# Mutating a nanobody against a 4Fe-4S Mo/W bis-MGD-type domain-containing protein

The target was a 4Fe-4S Mo/W bis-MGD-type domain-containing protein from Tissierella, possibly just one domain of it.

Target sequence: MQCQICPMKCELNIEENKEDNSYKVSGNRCPQGQKYALKEMTEPSRVVFSRVLLDSGPMSRLHVKTDDIVPSYLKDKFIEIIENTRVKAPVSKGAIIIEDIMNTGINVISTRKVNKI

Starting nanobody, numbered sequentially along the chain: QVQLQESGGGLVQPGGSLRLSCAASGSIASLARRGWYRQPPGKQREWVATISSIGVAYYADSVKGRFAISRDNAKNTVYLQMNDLKPEDTAVYYCNAYWFGLSSWGQGTQVTVSS

Here is the predicted structure of the unmutated complex.
Amino acid sequence: MQCQICPMKCELNIEENKEDNSYKVSGNRCPQGQKYALKEMTEPSRVVFSRVLLDSGPMSRLHVKTDDIVPSYLKDKFIEIIENTRVKAPVSKGAIIIEDIMNTGINVISTRKVNKI
Amino acid sequence: QVQLQESGGGLVQPGGSLRLSCAASGSIASLARRGWYRQPPGKQREWVATISSIGVAYYADSVKGRFAISRDNAKNTVYLQMNDLKPEDTAVYYCNAYWFGLSSWGQGTQVTVSS
């Protein structure tokens, strides 16, 4: 994974010690890179809920979610992309709004049907 | 890594049904996106179906309405129910697990549809 703490953007390597369930982080050039990687490995992965911009609908935004759980280190970037995405009504419930976001294989889908107005 | 083992393949007549199973073990088995791929004789491996860790499923057009993927996270097992089988469904079927840079494949199970 790539560290997001500073402009150096170190390429981090994470190894699991199966005997004590700890993680070894390498590739960091400062202590903050190690803390970053350990935080990402210990926070639970979860579905990301957000909103896209909606044109020609009964509201200005459309609620969406990821179709799978997302590692915590990608959450903020996913939200940034989603909030800057625009879609036009009508939209079916479960329609793919963003396909293969950030080349992860994860889709962003609508949580509801919205009609065109 | 995730270790995967397929089962349930065999010989079946056209119009018949089979249910494939893919048991998984390893640290990310319940978190991984799971899928089925197949390699017909003399052809490249092709995608069949995928199911996310939260149960969202997608299918190749050639199998929609005939195949159903499901998962039982308590057993770390994914199933492919194959109905209305056709000769063109003849292939080695592989299961797959994917988790952000980690990918594992099973050994494959042969499905043969022949009269």

All structures and binding outcomes described here were computed rather than measured.

## Candidate 1: V56R

The binder's V56, in CDR2, rested against D67 in a target loop. With arginine there, the candidate ranked far worse than the starting design, which remained the incumbent. No reliable binding pose emerged. Although arginine can pair with aspartate, this site may require valine's compact, branched shape.

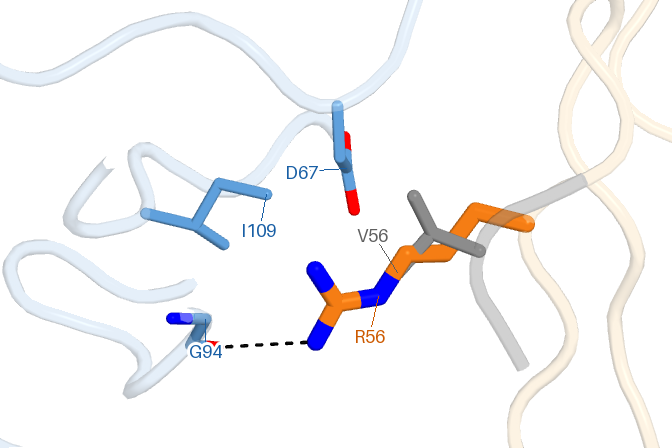
V56R near target D67, G94 and I109, with the old side chain gray, the new one orange and target residues blue. These views use one predicted model apiece and draw its polar contacts as dashes; the text goes by what most predictions agree on, which may be fewer bonds.

## Candidate 2: L102I

L102, in the binder's CDR3, had no consistent contact with the target. Its isomer isoleucine left the ranking about the same and was not kept. I102 grazed target E16, while binder F100 lost contact with target L74.

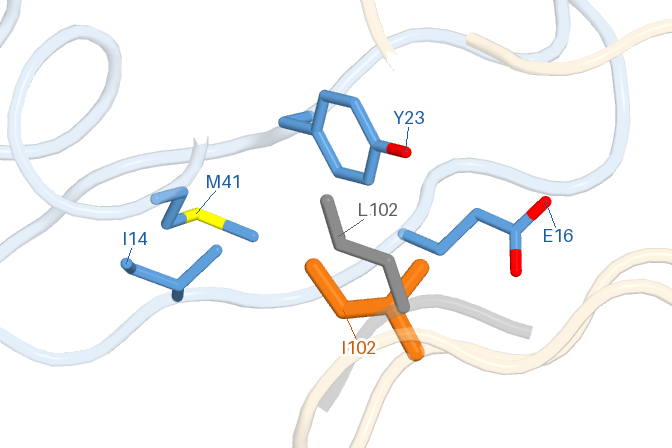
L102I near target I14, E16, Y23 and M41, with the old binder laid onto the new pose.

## Candidate 3: L31T

The binder's CDR1 residue L31 lay against target I69. The threonine candidate ranked about level with the incumbent and was set aside. T31 still met I69, suggesting that a smaller side chain sufficed, though binder F100 lost its packing with target L74 and T104.

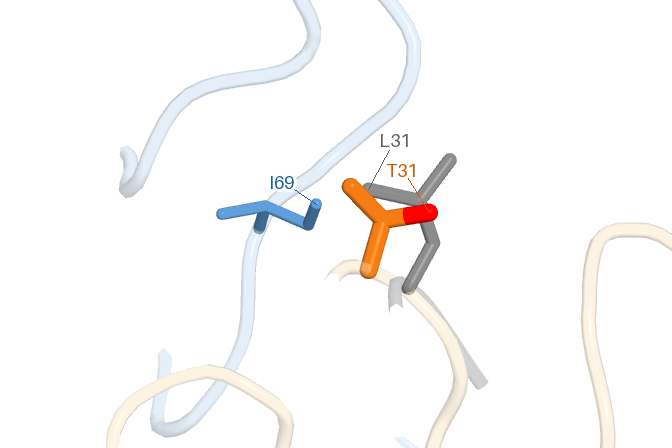
L31T beside target I69.

## Candidate 4: Y58H

In the binder's CDR2, Y58 hydrogen-bonded to target D67 and N107. Histidine ranked better, and this candidate became the incumbent.

H58 kept the bond to D67, gave up N107 and packed against target I96 in a shifted pose. Binder Y98 now touched and hydrogen-bonded to target D100, and binder S52 settled against D67. Meanwhile, binder L31 and W99 left target I69, and binder I54 left target V47. The shorter polar ring may have allowed a better overall seating while still satisfying D67.

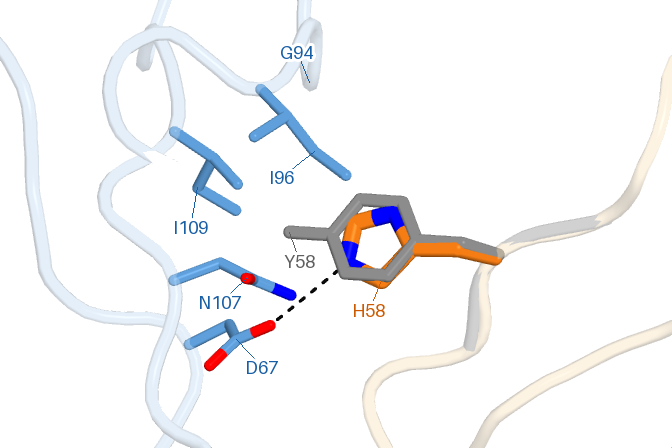
Y58H near target D67, G94, I96, N107 and I109, with the old binder laid onto the new pose.

## Candidate 5: R33Y

R33, in the binder's CDR1, packed against target G105. Substituting tyrosine made the candidate rank far worse than the Y58H incumbent. Y33 hydrogen-bonded to target D67 and the G105 backbone, and packed against both residues as well as D68 and I106, while binder S52 lost its packing on D67. The added contacts did not explain the drop, but losing a positive charge near the target's aspartates might.

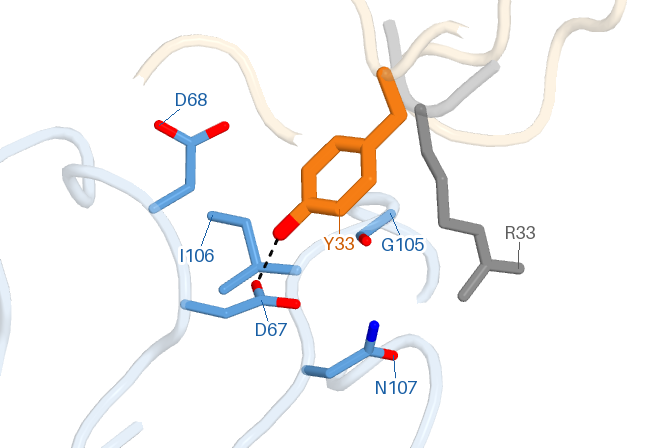
R33Y among target D67, D68, G105, I106 and N107.

## Candidate 6: I28L

The binder's I28, also in CDR1, made no lasting target contact. Leucine ranked about the same, so the incumbent stood. L28 only brushed target Q2, Q4 and K9, as might be expected at the edge of an interface.

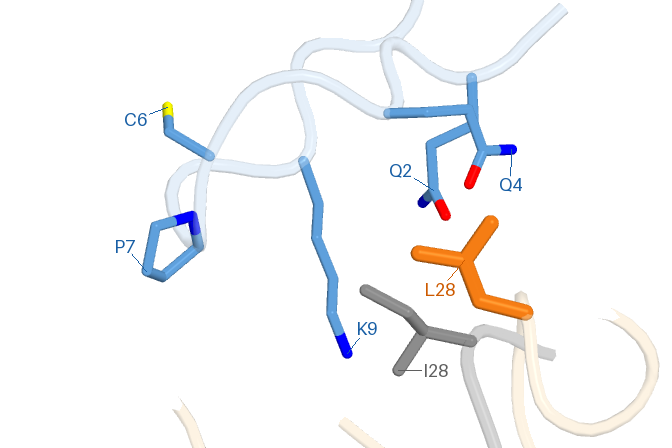
I28L near target Q2, Q4, C6, P7 and K9.

## Candidate 7: S53H

The binder's CDR2 residue S53 hydrogen-bonded to target D68 through both backbone and side chain. The histidine candidate ranked far worse and could not be placed confidently on the target. A ring probably could not reproduce the close grip that a backbone amide and a small hydroxyl have on a carboxylate.

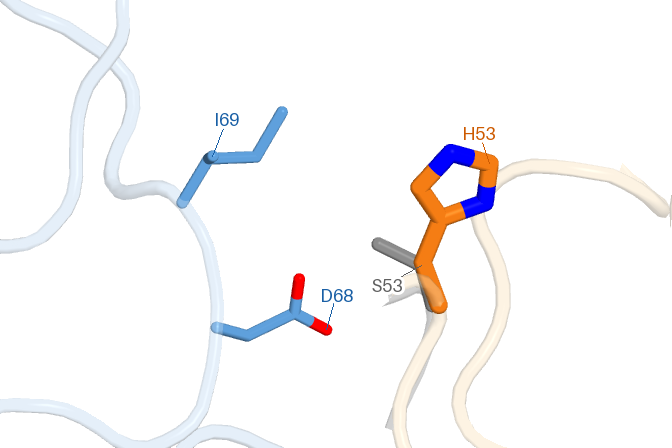
S53H near target D68 and I69, with the variant laid onto the earlier design's pose.

## Candidate 8: H58F

Binder H58 hydrogen-bonded to target D67 and touched I96. Phenylalanine ranked far worse, and its pose was uncertain. Unlike histidine and tyrosine, it has no polar group to offer D67, which was the likely cost.

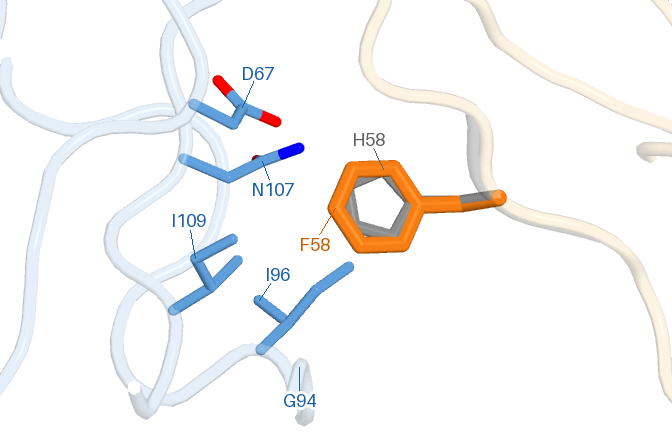
H58F near target D67, G94, I96, N107 and I109, with the variant laid onto the earlier design's pose.

## Candidate 9: L31T

L31T was next made in the Y58H incumbent, where binder L31 only skimmed target D68. The candidate ranked better and took over as incumbent, carrying Y58H+L31T. T31 lightly touched target Q4, D68 and I69, too faintly to explain the gain. A small polar residue may have suited this edge once the pose had shifted, since the same mutation had been neutral alongside Y58.

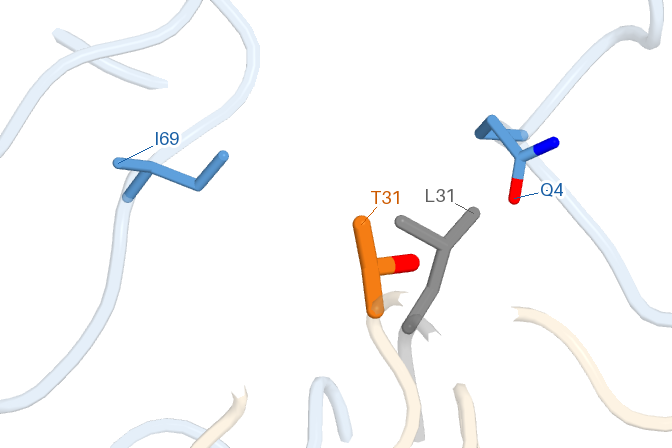
L31T beside target Q4 and I69.

## Candidate 10: Y98W

In the binder's CDR3, Y98 hydrogen-bonded to target D100 and packed against D100 and G105. Tryptophan ranked far worse than the Y58H+L31T incumbent and yielded no dependable pose. Its larger ring system presumably could not match the placement of tyrosine's ring and hydroxyl.

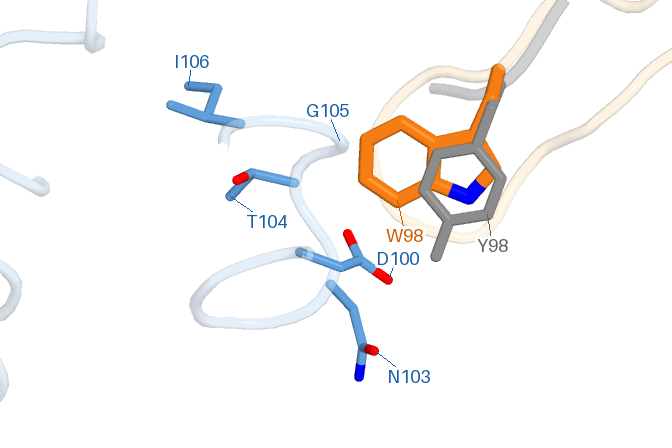
Y98W near target D100, N103, T104, G105 and I106, with the variant laid onto the earlier design's pose.

## Candidate 11: H58K

Lysine replaced binder H58, the ring that bonded to target D67 and leaned on I96. The result ranked far worse, with no convincing pose. Positive charge alone apparently could not substitute for a polar group held on a rigid ring.

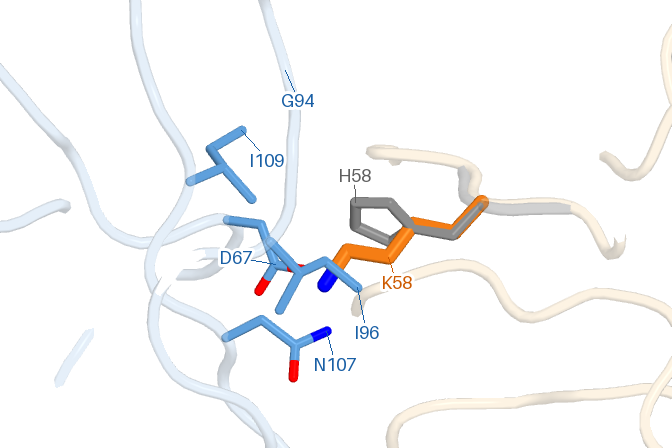
H58K near target D67, G94, I96, N107 and I109, with the variant laid onto the earlier design's pose.

## Candidate 12: G101L

The binder's CDR3 residue G101 formed a backbone-to-backbone hydrogen bond with target N103. With leucine, the candidate ranked far worse and its placement became unreliable. A side chain may have obstructed this close approach or disfavored a loop shape accessible to glycine.

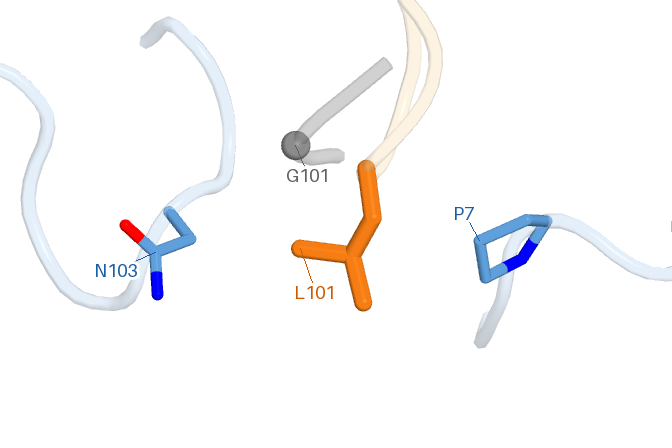
G101L near target P7 and N103, with the variant laid onto the earlier design's pose.

## Candidate 13: H58F

H58F was revisited with T31 present, again replacing a binder residue that contacted target D67 and I96. It ranked far worse. The pose shifted, and F58 lay against D67 without a hydrogen bond or the I96 contact, supporting the inference that this ring needed a polar group.

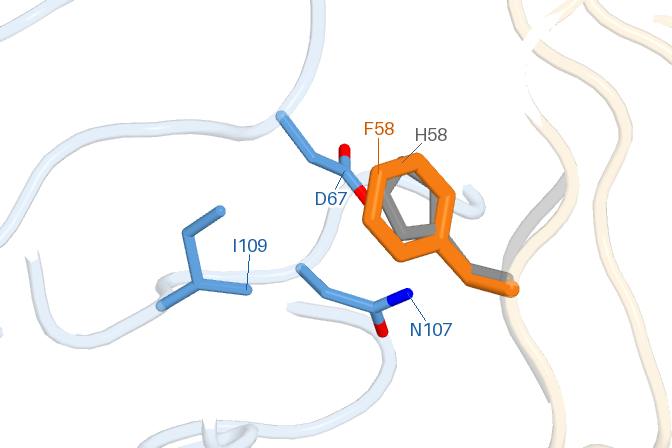
H58F near target D67, N107 and I109, with the old binder laid onto the new pose.

## Candidate 14: R33F

In the incumbent, binder R33 formed a salt bridge with target D67, packed against G105 and hydrogen-bonded to its backbone. Changing it to phenylalanine produced a candidate that ranked far worse. In an altered pose, F33 packed against target G105 and I106, which apparently could not repay the lost polar interactions.

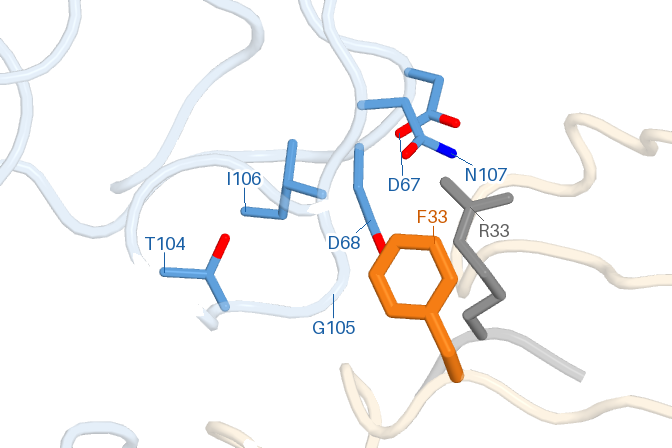
R33F among target D67, D68, T104, G105, I106 and N107.

## Candidate 15: V56A

Alanine shortened binder V56, which sat against target D67. This candidate ranked far worse and lacked a trustworthy pose. Taken with V56R, the result suggested a snug site that tolerated neither a long charged side chain nor the loss of valine's methyl groups.

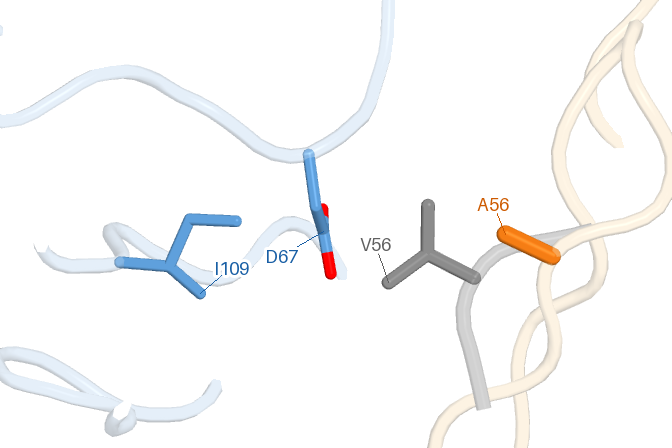
V56A near target D67 and I109.

## Candidate 16: Y98N

Binder Y98, which bonded to target D100 and lay over G105, was changed to asparagine. The candidate ranked far worse. N98 had no stable contact, the pose moved, and binder G101 lost its backbone bond to target N103. Binder R33 gained a salt bridge with target D68 and binder F100 met target P71, but these did not compensate. Asparagine was probably too short to do tyrosine's job.

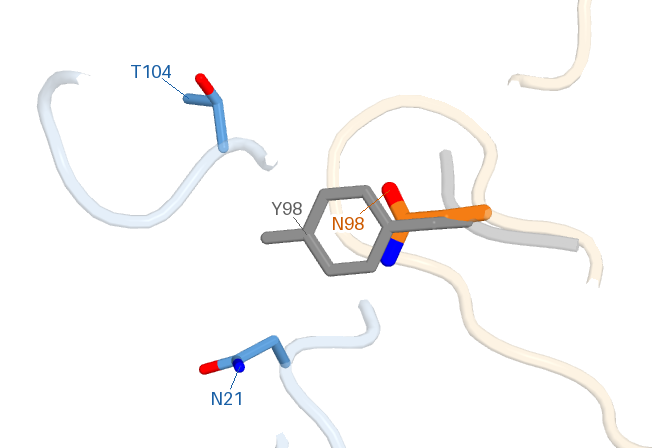
Y98N near target N21 and T104, with the old binder laid onto the new pose.

## Candidate 17: R33T

Threonine took the place of binder R33, which linked target D67 and G105. It ranked worse, though less severely than the aromatic substitutions. T33 retained a hydrogen bond to the G105 backbone but lost the packing and the salt bridge. Its small size may have spared it the disruption caused by a ring.

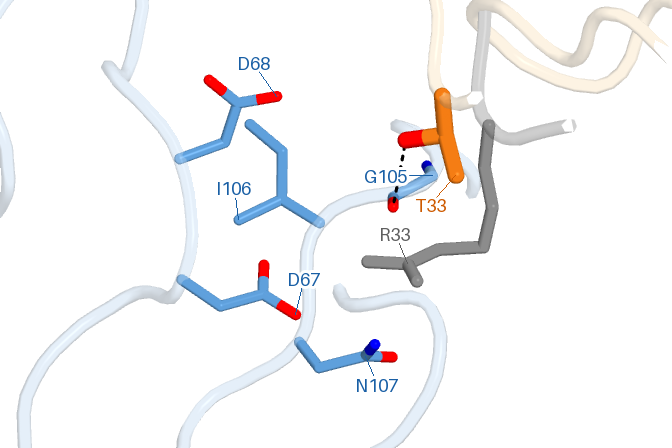
R33T among target D67, D68, G105, I106 and N107.

## Candidate 18: S53A

Alanine removed the hydroxyl of binder S53, a hydrogen-bond partner of target D68. The candidate ranked far worse, and no pose was well supported. Since alanine is small, crowding was an unlikely cause, which pointed to the hydroxyl itself as important.

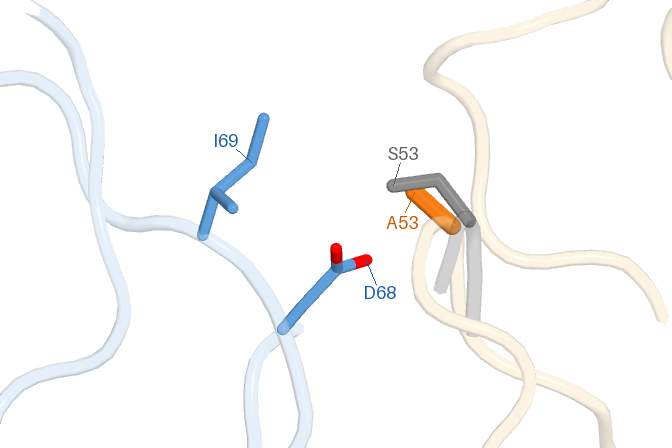
S53A near target D68 and I69, with the variant laid onto the earlier design's pose.

## Candidate 19: R33D

Aspartate reversed the charge of binder R33, the partner of target D67 and G105. It ranked far worse, leaving the binding pose unresolved. A carboxylate here would probably be repelled by target D67 and D68.

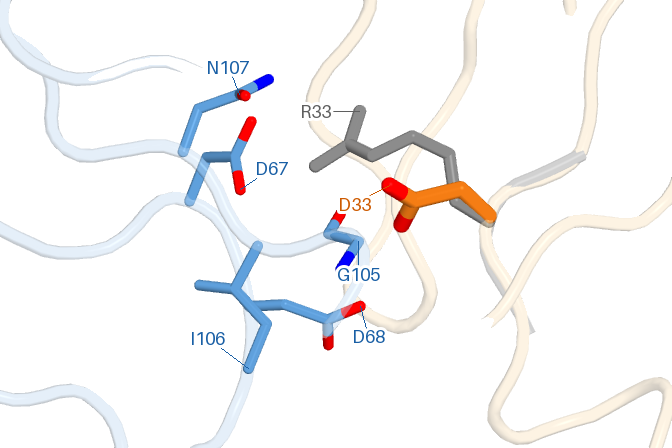
R33D near target D67, D68, G105, I106 and N107, with the variant laid onto the earlier design's pose.

## What the predictions favor

The best design was candidate 9, carrying L31T+Y58H. It ranked far better than the starting nanobody and had a confidently predicted interface.

Final sequence: QVQLQESGGGLVQPGGSLRLSCAASGSIASTARRGWYRQPPGKQREWVATISSIGVAHYADSVKGRFAISRDNAKNTVYLQMNDLKPEDTAVYYCNAYWFGLSSWGQGTQVTVSS

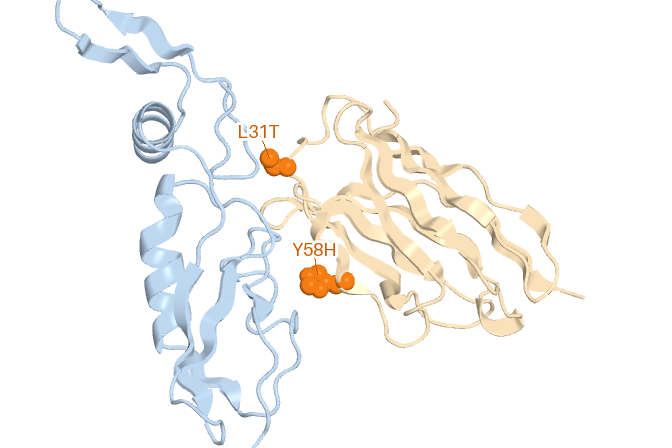
The final complex, with the target pale blue, the binder pale orange and the side chains at positions 31 and 58 as orange spheres.

Around the target's acidic D67 and D68, the predictions favored precisely placed partners on the binder: arginine at 33 to bridge D67 and the G105 backbone, a small hydroxyl at 53 for D68, compact valine at 56, and a polar ring at 58, with histidine preferred to tyrosine. Binder S52 and I54 also contacted this loop but were not varied.

Along the target loop from D100 to G105, the predictions favored tyrosine at binder position 98 and glycine at 101. Untested binder residues added packing, W99 against target K9 and F100 against L74 and T104. Binder positions 28 and 102 tolerated conservative swaps, and threonine at 31 helped only alongside H58.

The changes to avoid were aromatic or acidic residues at 33, loss of the polar groups at 53 and 58, lengthening or trimming at 56 and 98, and bulk at 101. An acidic surface did not make added positive charge helpful: arginine at 56 and lysine at 58 were both predicted to do far worse than the residues they replaced.